Mutating a nanobody against the transcriptional regulator Xre

The target is Xre, a helix-turn-helix transcriptional regulator from Clostridia, and the binder is a 122-residue nanobody. All structures and outcomes here come from computer prediction, with no experimental check.

Target sequence, possibly a single domain: MVDFGNTLKTLRLYNKMTQAQLAQKLGLTKSVISAYENGLRLPSYDILIHIAKIFKVTTDYLLNVETPNNIDLSGLSAAEKEALLKLIQAMKQKRLCNSEEHY

Starting nanobody: QVQLQESGGGLVQAGGSLRLSCAASGTTYIILAMGWYRQAPGKEREFVATIFEDGRTYYADSVKGRFTISRDNAKNTVYLQMNSLKPEDTAVYYCAVFVRSRSRPGIFRNYWGQGTQVTVSS

Structure prediction before any mutation:
């Protein structure tokens, strides 16, 4: 299950950051971070990479693909991972009440 | 693997109290945080509270001052004391744990319980 918003909140709090501090590090607004954490938006792959670097985790963890029975993505190129993220966003669009493109 | 078992849900009158428990079993991971989320019918799952291994606690604004999270490290058990309950607290409450691998320290995982129903009648 892709539960990025809850994963992001947990990482941020573990690292003792406010939403405003994380927003500053990413070049985003506090409201965008809140939207990510509440499941209203998903980040673009470029933002996902920046989040992974900030918290020193993998993008696979952020996408919850490292739970049992998850597909191994280690052999995919950056372009293939970007395409997968876009597919995930499209599959989730109706459930997140967000029909617009995410960046 | 970590397995989670929630208990303590039920039906309660508004203004009443309940205490939820969640016991974690499985010893291959280091537990960094334990917490609670809830999901009401037709709504997204929302954060309620978390407690980290260093004792830091965080609460959703909607529950501050009414709910208290605590942890018994000897039992790997997290508790949620819910006081002054309101009908809007009605939801399935899920236990969640944030863990780190003992053998691969850059590897983190999240595990969820099956949920326990809390119903607050007016």
């Amino acid at each position: 299950m892709v539960d990025f918003g809850n994963t992001l909140k947990t990482l941020r709090l573990y690292n003792k950051m406010t939403q405003a501090q994380l927003a500053q590090k990413l070049g985003l607004t506090k409201s965008v971070i809140s939207a990510y954490e509440n499941g209203l938006r998903l980040p673009s792959y470029d933002i996902l990479i920046h989040i992974a670097k900030i918290f020193k985790v993998t993008t696979d963890y952020l996408l919850n693909v490292e739970t049992p029975n998850n597909i191994d993505l280690s052999g995919l190129s950056a372009a293939e991972k970007e395409a997968l993220l876009k597919l995930i966003q499209a599959m989730k669009q109706k459930r997140l009440c967000n029909s617009e493109e995410h960046y | 693997q970590v397995q989670l078992q929630e208990s303590g849900g039920g039906l309660v009158q508004a203004g009443g109290s309940l205490r939820l428990s969640c016991a974690a079993s499985g010893t291959t991971y280091i537990i960094l945080a334990m917490g609670w989320y809830r999901q009401a019918p037709g709504k997204e799952r929302e954060f309620v509270a978390t407690i980290f291994e260093d004792g830091r606690t965080y609460y959703a604004d909607s529950v501050k001052g009414r709910f208290t999270i605590s942890r018994d490290n000897a039992k790997n058990t997290v508790y949620l004391q819910m006081n002054s309950l309101k009908p809007e607290d009605t939801a399935v409450y899920y236990c969640a744990v944030f863990v780190r691998s003992r053998s691969r320290p850059g590897i983190f995982r999240n595990y969820w319980g099956q949920g326990t129903q809390v119903t607050v009648s007016s």

The site centers on the target's N-terminal helix, including Thr7, Thr10, Leu13 and Tyr14. It extends to Tyr61, also helical, and to the loop residues Lys16, Val57 and Asn64. Numbering runs sequentially along each chain, without an antibody scheme. Mutations are always in the nanobody, and each design is compared with the baseline, the best design so far.

The first design is R56Y/F108V. Arg56, in CDR2, hydrogen-bonds to the backbone of the target's Leu13 and lies against its like-charged Lys16. Phe108, in CDR3, rests on the target's Val57 and Tyr61. The design is a poorer predicted binder, with no reliable placement on the target. Tyrosine may miss the backbone bond, or valine may be too short.

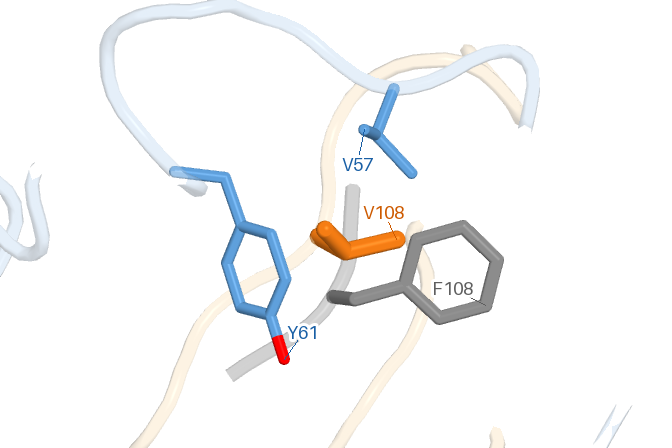
F108V beside target Val57 and Tyr61, with the old side chain gray, the new one orange and target residues blue. Each close-up shows one of several predicted models, with close polar atoms joined by dashes; the description keeps to bonds found in a majority of the models.

F108L/R109Q replaces the same phenylalanine and Arg109, which touches the target's Glu66. This is predicted to weaken binding. The binding mode is uncertain, though losing a flat ring and a charge complementary to glutamate could both matter.

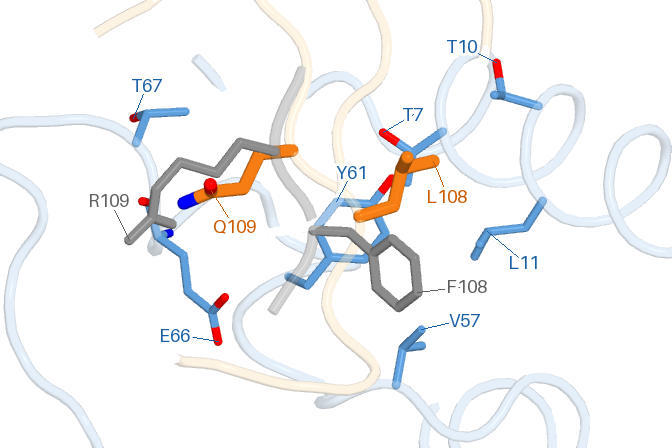
F108L/R109Q laid onto the baseline pose, near target Val57, Tyr61 and Glu66.

R56K/I107L/R109L changes both of those arginines and Ile107, which has no consistent target contact. The mutations are expected to hurt. No dependable pose emerges, so contacts cannot explain the result.

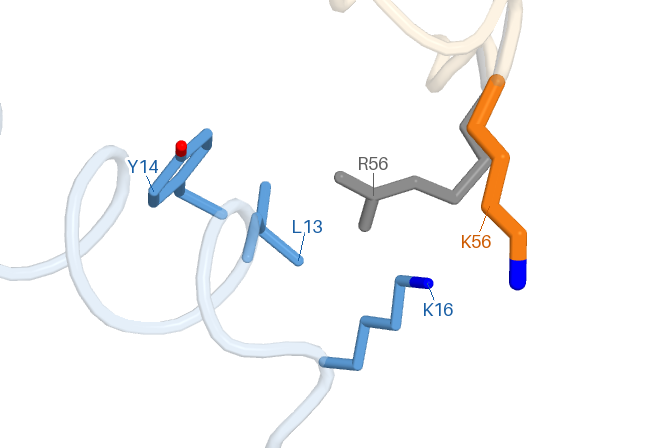
R56K with target Leu13, Tyr14 and Lys16.

F98H/N110Q alters two CDR3 residues. Phe98 lies against the target's Thr10, Leu11, Tyr14 and Tyr61, and Asn110 hydrogen-bonds to that same Tyr61. The design is predicted to bind far more tightly and becomes the baseline.

The nanobody shifts. His98 touches the target's Thr7 and Thr10 and hydrogen-bonds to Tyr61. Gln110 bonds to the target's Thr7 and Tyr61 backbone, and reaches Asn64. Elsewhere, Arg45 forms a salt bridge with target Asp3, and Glu53 bonds to target Tyr14. A polar ring and a longer amide plausibly suit this hydroxyl-rich patch, though neither earns the credit alone.

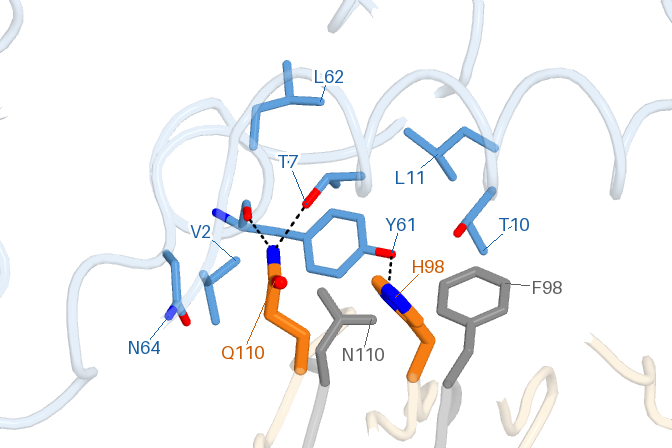
F98H/N110Q among target Thr7, Thr10, Tyr61 and Asn64.

In L32F/F108R, the outgoing Leu32 of CDR1 touches target Tyr14, while Phe108 covers target Val57 and Tyr61. The pair is predicted to strengthen binding and is carried forward. Both replacements keep those partners, and Arg45 now touches target Val2. Phe32 may offer the tyrosine a broader surface, and position 108 apparently need not be aromatic.

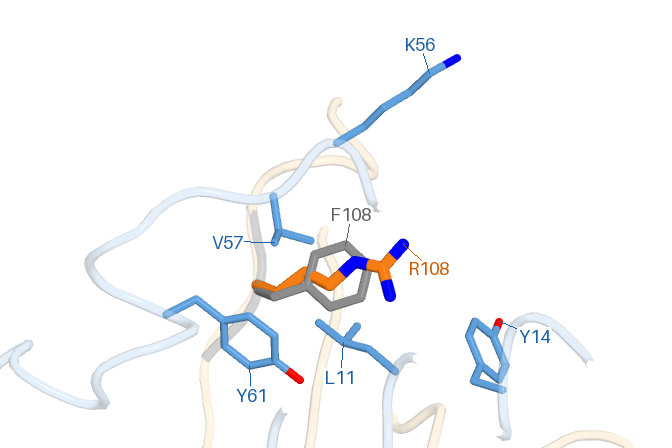
F108R with target Val57 and Tyr61.

F32R/H98D/G106N replaces Phe32 on target Tyr14, His98 on target Thr10 and Tyr61, and Gly106, which only grazes target Lys56, Val57 and Thr58. It is a much poorer predicted binder, without a trustworthy pose. Partly burying charges at 32 and 98 may be costly.

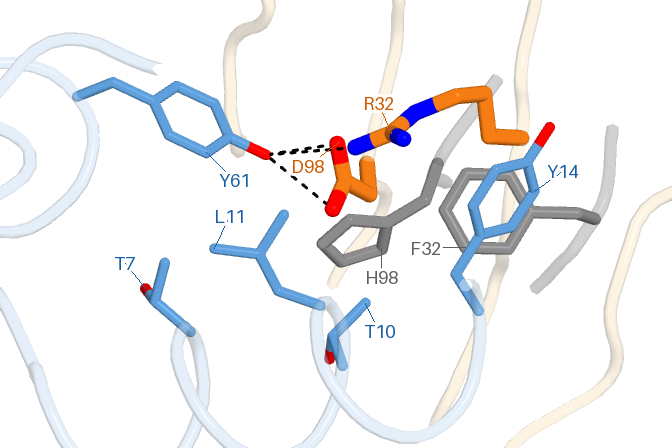
F32R and H98D near target Thr10, Tyr14 and Tyr61.

Y58N/H98F changes Tyr58, which leans on target Leu13, and His98, which bonds to target Tyr61. This design is predicted to bind far more weakly and finds no convincing orientation. Phenylalanine cannot make histidine's hydrogen bond, and asparagine probably covers leucine poorly.

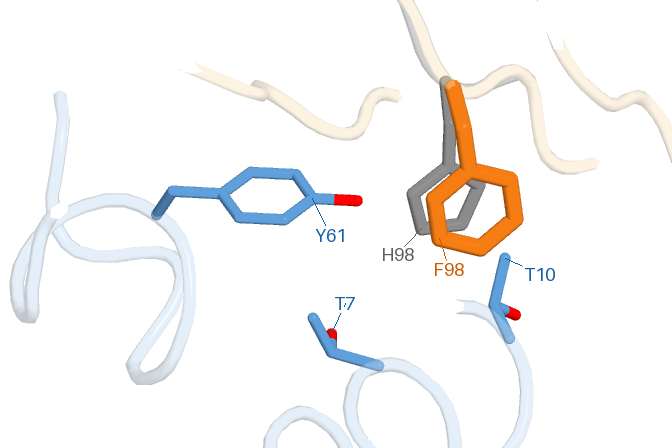
H98F laid onto the baseline pose, with target Thr7, Thr10 and Tyr61.

R109A/Q110T shortens Arg109, by now salt-bridged to target Glu66, and Gln110, bonded to target Thr7 and Tyr61. The change is expected to hurt badly. The pose moves, both new residues only skim the target, and His98 loses its packing against target Tyr61. The short side chains probably cannot span the gap.

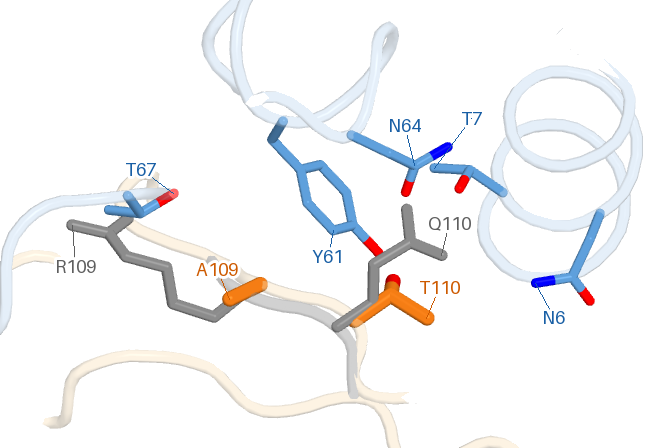
R109A/Q110T near target Thr7, Tyr61 and Asn64, with the old binder laid onto the new pose.

Y29D/E53D/R108H touches all three CDRs. Tyr29 has no lasting contact, Glu53 bonds to target Tyr14, and Arg108 lies on target Val57 and Tyr61. The result is a better predicted binder and the new baseline. Asp29 still makes no steady contact, Asp53 and His108 keep their predecessors' partners, and Glu44 takes over from Arg45 at target Val2. Such similar contacts leave the gain unexplained.

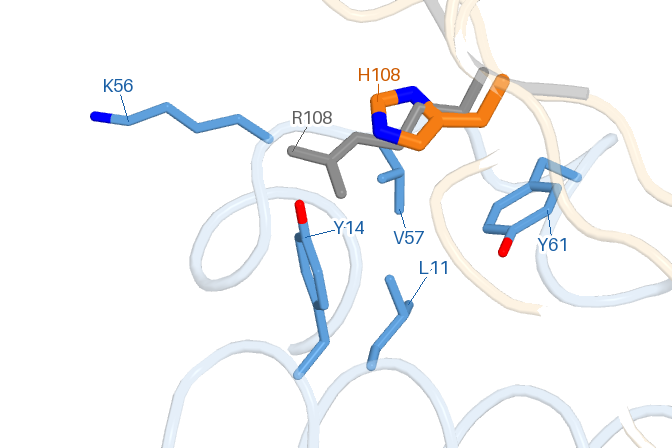
R108H with target Val57 and Tyr61.

H98F/H108F/Q110N restores three starting residues. It removes His98 and Gln110, which both engage target Thr7 and Tyr61, and His108, which sits on target Val57 and Tyr61. Together they are predicted to weaken binding. Phe108 keeps its partners and Asn110 bonds to target Thr7 and Tyr61, but Phe98 retains only target Thr10. Arg100 also loses a hydrogen bond to target Tyr14. The thinner polar network may be responsible.

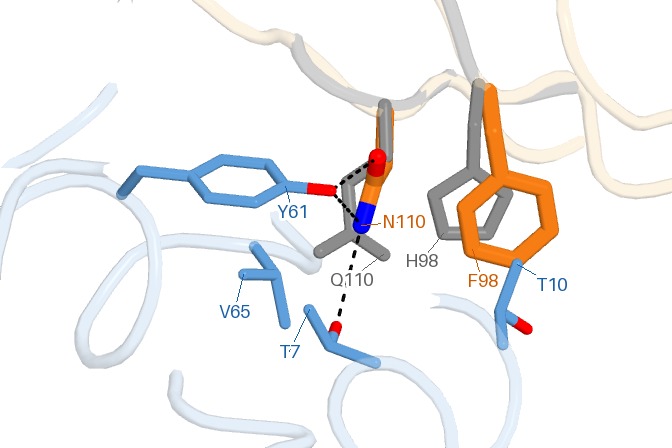
H98F and Q110N near target Thr7, Thr10 and Tyr61, with the old binder laid onto the new pose.

H98S/Q110M again replaces the pair that meets target Thr7 and Tyr61. Predicted binding is far weaker, and the placement is unreliable. Serine likely lacks the reach, while methionine has the length but no amide for hydrogen bonding.

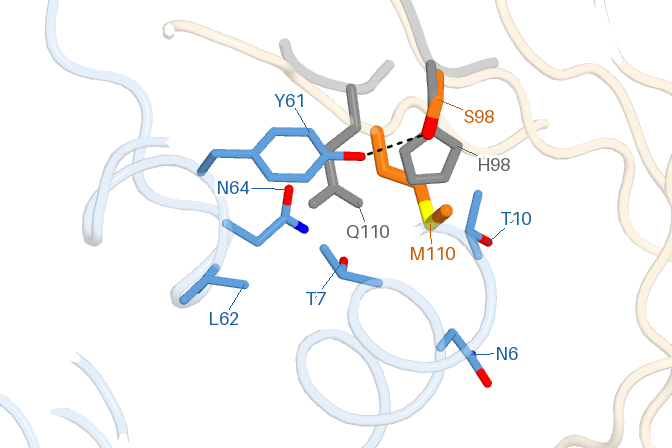
H98S/Q110M with target Thr7, Thr10, Tyr61 and Asn64.

H98F/H108F swaps the histidines flanking target Tyr61 while keeping Gln110. The design is predicted to bind much more weakly, with no settled pose. The same mutations cost less when accompanied by Q110N, suggesting that the preferred residue at 110 depends on its neighbors.

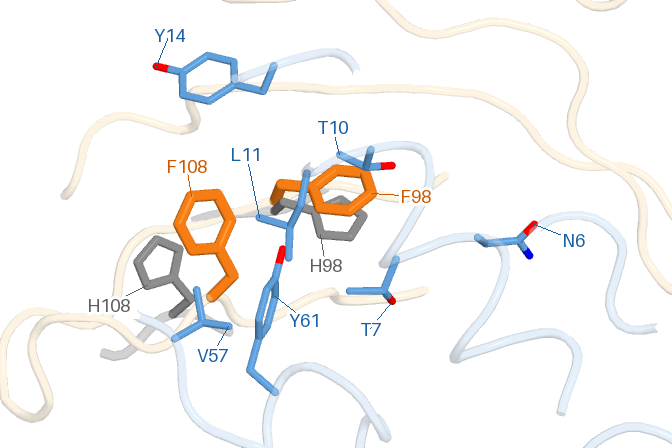
H98F/H108F laid onto the baseline pose, near target Thr10, Val57 and Tyr61.

In F52I/D53L/Q110H, Phe52 starts on target Leu13 and Tyr14, Asp53 bonds to that tyrosine, and Gln110 bonds to target Thr7 and Tyr61. This is a far poorer predicted binder. His110 preserves glutamine's bonds and Ile52 keeps its partners, but Leu53 only brushes target Tyr14, and framework contacts rearrange. The lost Asp53 hydrogen bond is one plausible cause.

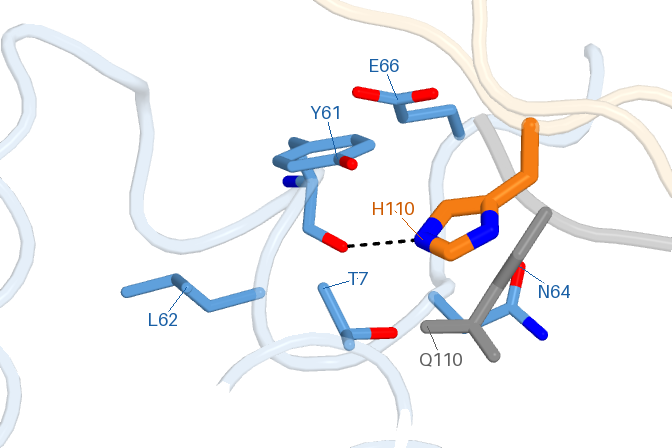
Q110H with target Thr7, Tyr61, Asn64 and Glu66.

F32Y/D54A/R56H changes Phe32 on target Tyr14, Asp54, which has no regular contact, and Arg56, now bonded to the backbones of target Leu13 and Tyr14. The mutations are expected to hurt considerably. Tyr32 adds a bond to target Tyr61, but His56 only touches target Lys16. Histidine is probably too short to reach the backbone carbonyls at the helix's end.

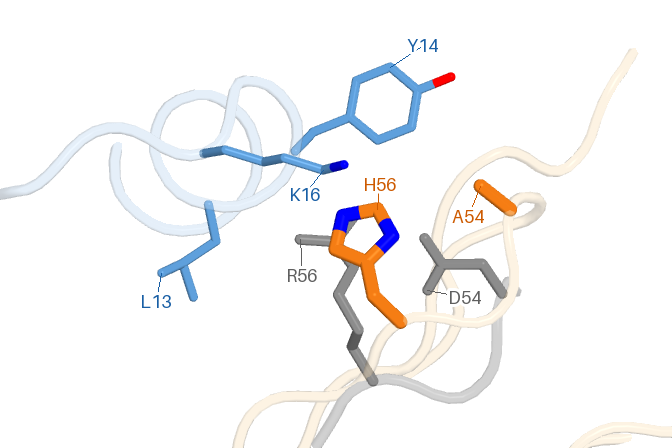
D54A and R56H near target Leu13, Tyr14 and Lys16.

R56K/Y58M replaces that backbone-binding arginine and Tyr58, which rests on target Leu13. It is predicted to weaken binding greatly. Met58 touches target Lys9 and Leu13, and Asp54 gains a salt bridge to target Lys16, but Lys56 of the nanobody makes no stable contact. Positive charge alone seems unable to replace arginine's forked hydrogen-bond donor.

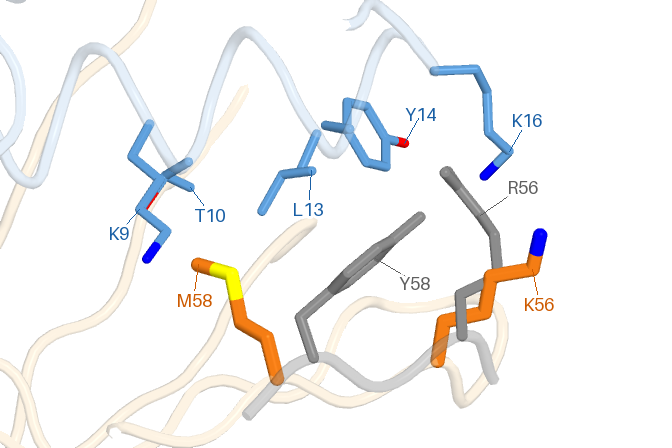
R56K/Y58M with target Lys9, Leu13, Tyr14 and Lys16.

H98L/G106S alters His98, on target Thr7, Thr10 and Tyr61, and Gly106, at the fringe of target Val57 and its neighbors. The design is a much poorer predicted binder whose position is unresolved. Leucine cannot bond to the tyrosine, although losing glycine's flexibility could also contribute.

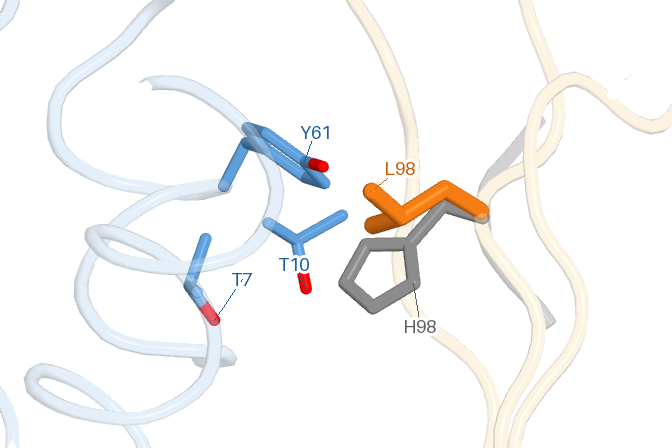
H98L laid onto the baseline pose, with target Thr7, Thr10 and Tyr61.

F32L/H98L/Q110D takes Phe32 from target Tyr14, and His98 and Gln110 from target Thr7 and Tyr61. It is predicted to bind far more weakly, again without a credible pose. Neither leucine nor aspartate has a side-chain donor, which may undo the hydrogen bonds around those target residues.

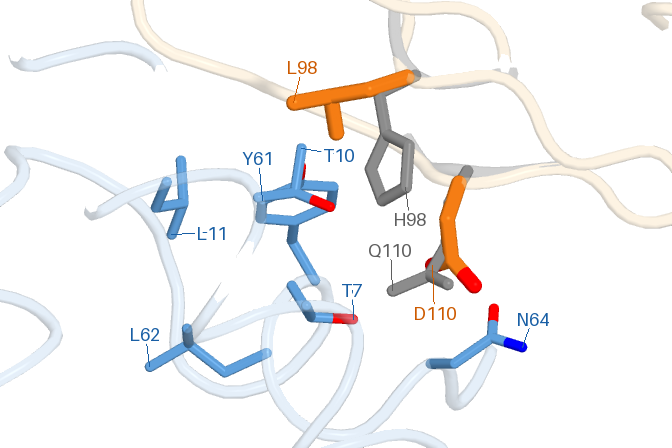
H98L and Q110D laid onto the baseline pose, near target Thr7, Tyr61 and Asn64.

R56W/R100I replaces Arg56, bonded to the backbones of target Leu13 and Tyr14, and Arg100, bonded to that same tyrosine. This is expected to hurt substantially. Trp56 merely lies against target Lys16, and Ile100 has no persistent contact. The Asp54 salt bridge to target Lys16 reappears but apparently cannot repay the lost bonds.

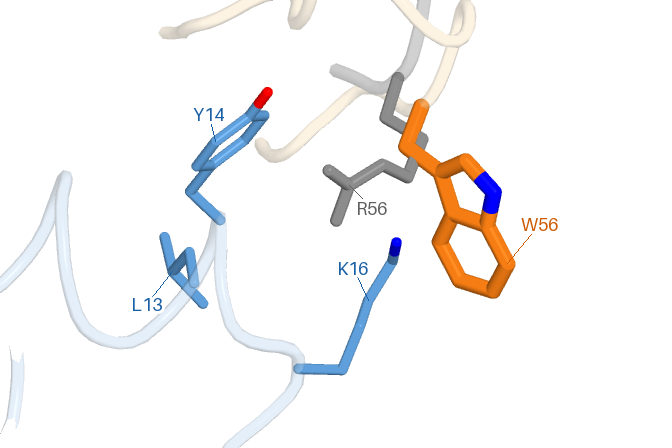
R56W with target Leu13, Tyr14 and Lys16.

The best design overall carries Y29D/L32F/E53D/F98H/F108H/N110Q. It is a far better predicted binder than the start, with a confidently modelled interface.

Final nanobody: QVQLQESGGGLVQAGGSLRLSCAASGTTDIIFAMGWYRQAPGKEREFVATIFDDGRTYYADSVKGRFTISRDNAKNTVYLQMNSLKPEDTAVYYCAVHVRSRSRPGIHRQYWGQGTQVTVSS

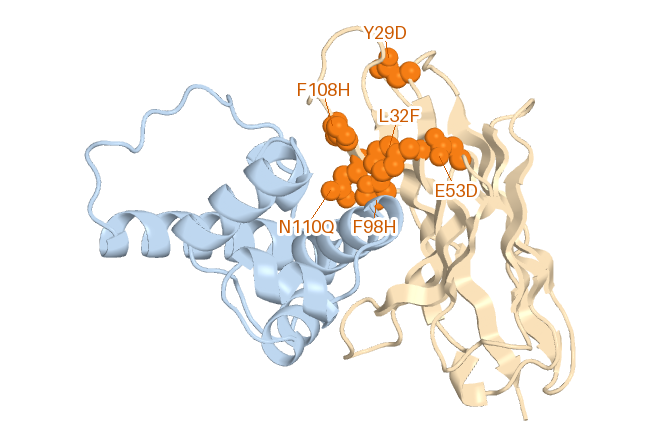
The final complex, with the target pale blue, the nanobody pale orange and side chains that differ from the start as orange spheres.

The predictions favor a binder that surrounds the target's two tyrosines with both packing and hydrogen bonds. Around target Tyr61 and Thr7, they prefer a polar ring at 98 and a long amide at 110, as in His98 and Gln110, with His108 covering target Val57. Around target Tyr14 and Leu13, they favor aromatic Phe32, Phe52 and Tyr58, an acidic acceptor at 53, and arginines at 56 and 100. Arg56 is preferred despite the nearby target Lys16, probably for its backbone bonds. Framework Tyr37, Glu44 and Phe47 complete the interface along the helix.

The predictions disfavor giving up His98 or Arg56, putting a short threonine or aspartate at 110, and trading hydrogen-bonding side chains for purely hydrophobic ones. Because every design changes several residues, these preferences are inferences from combinations.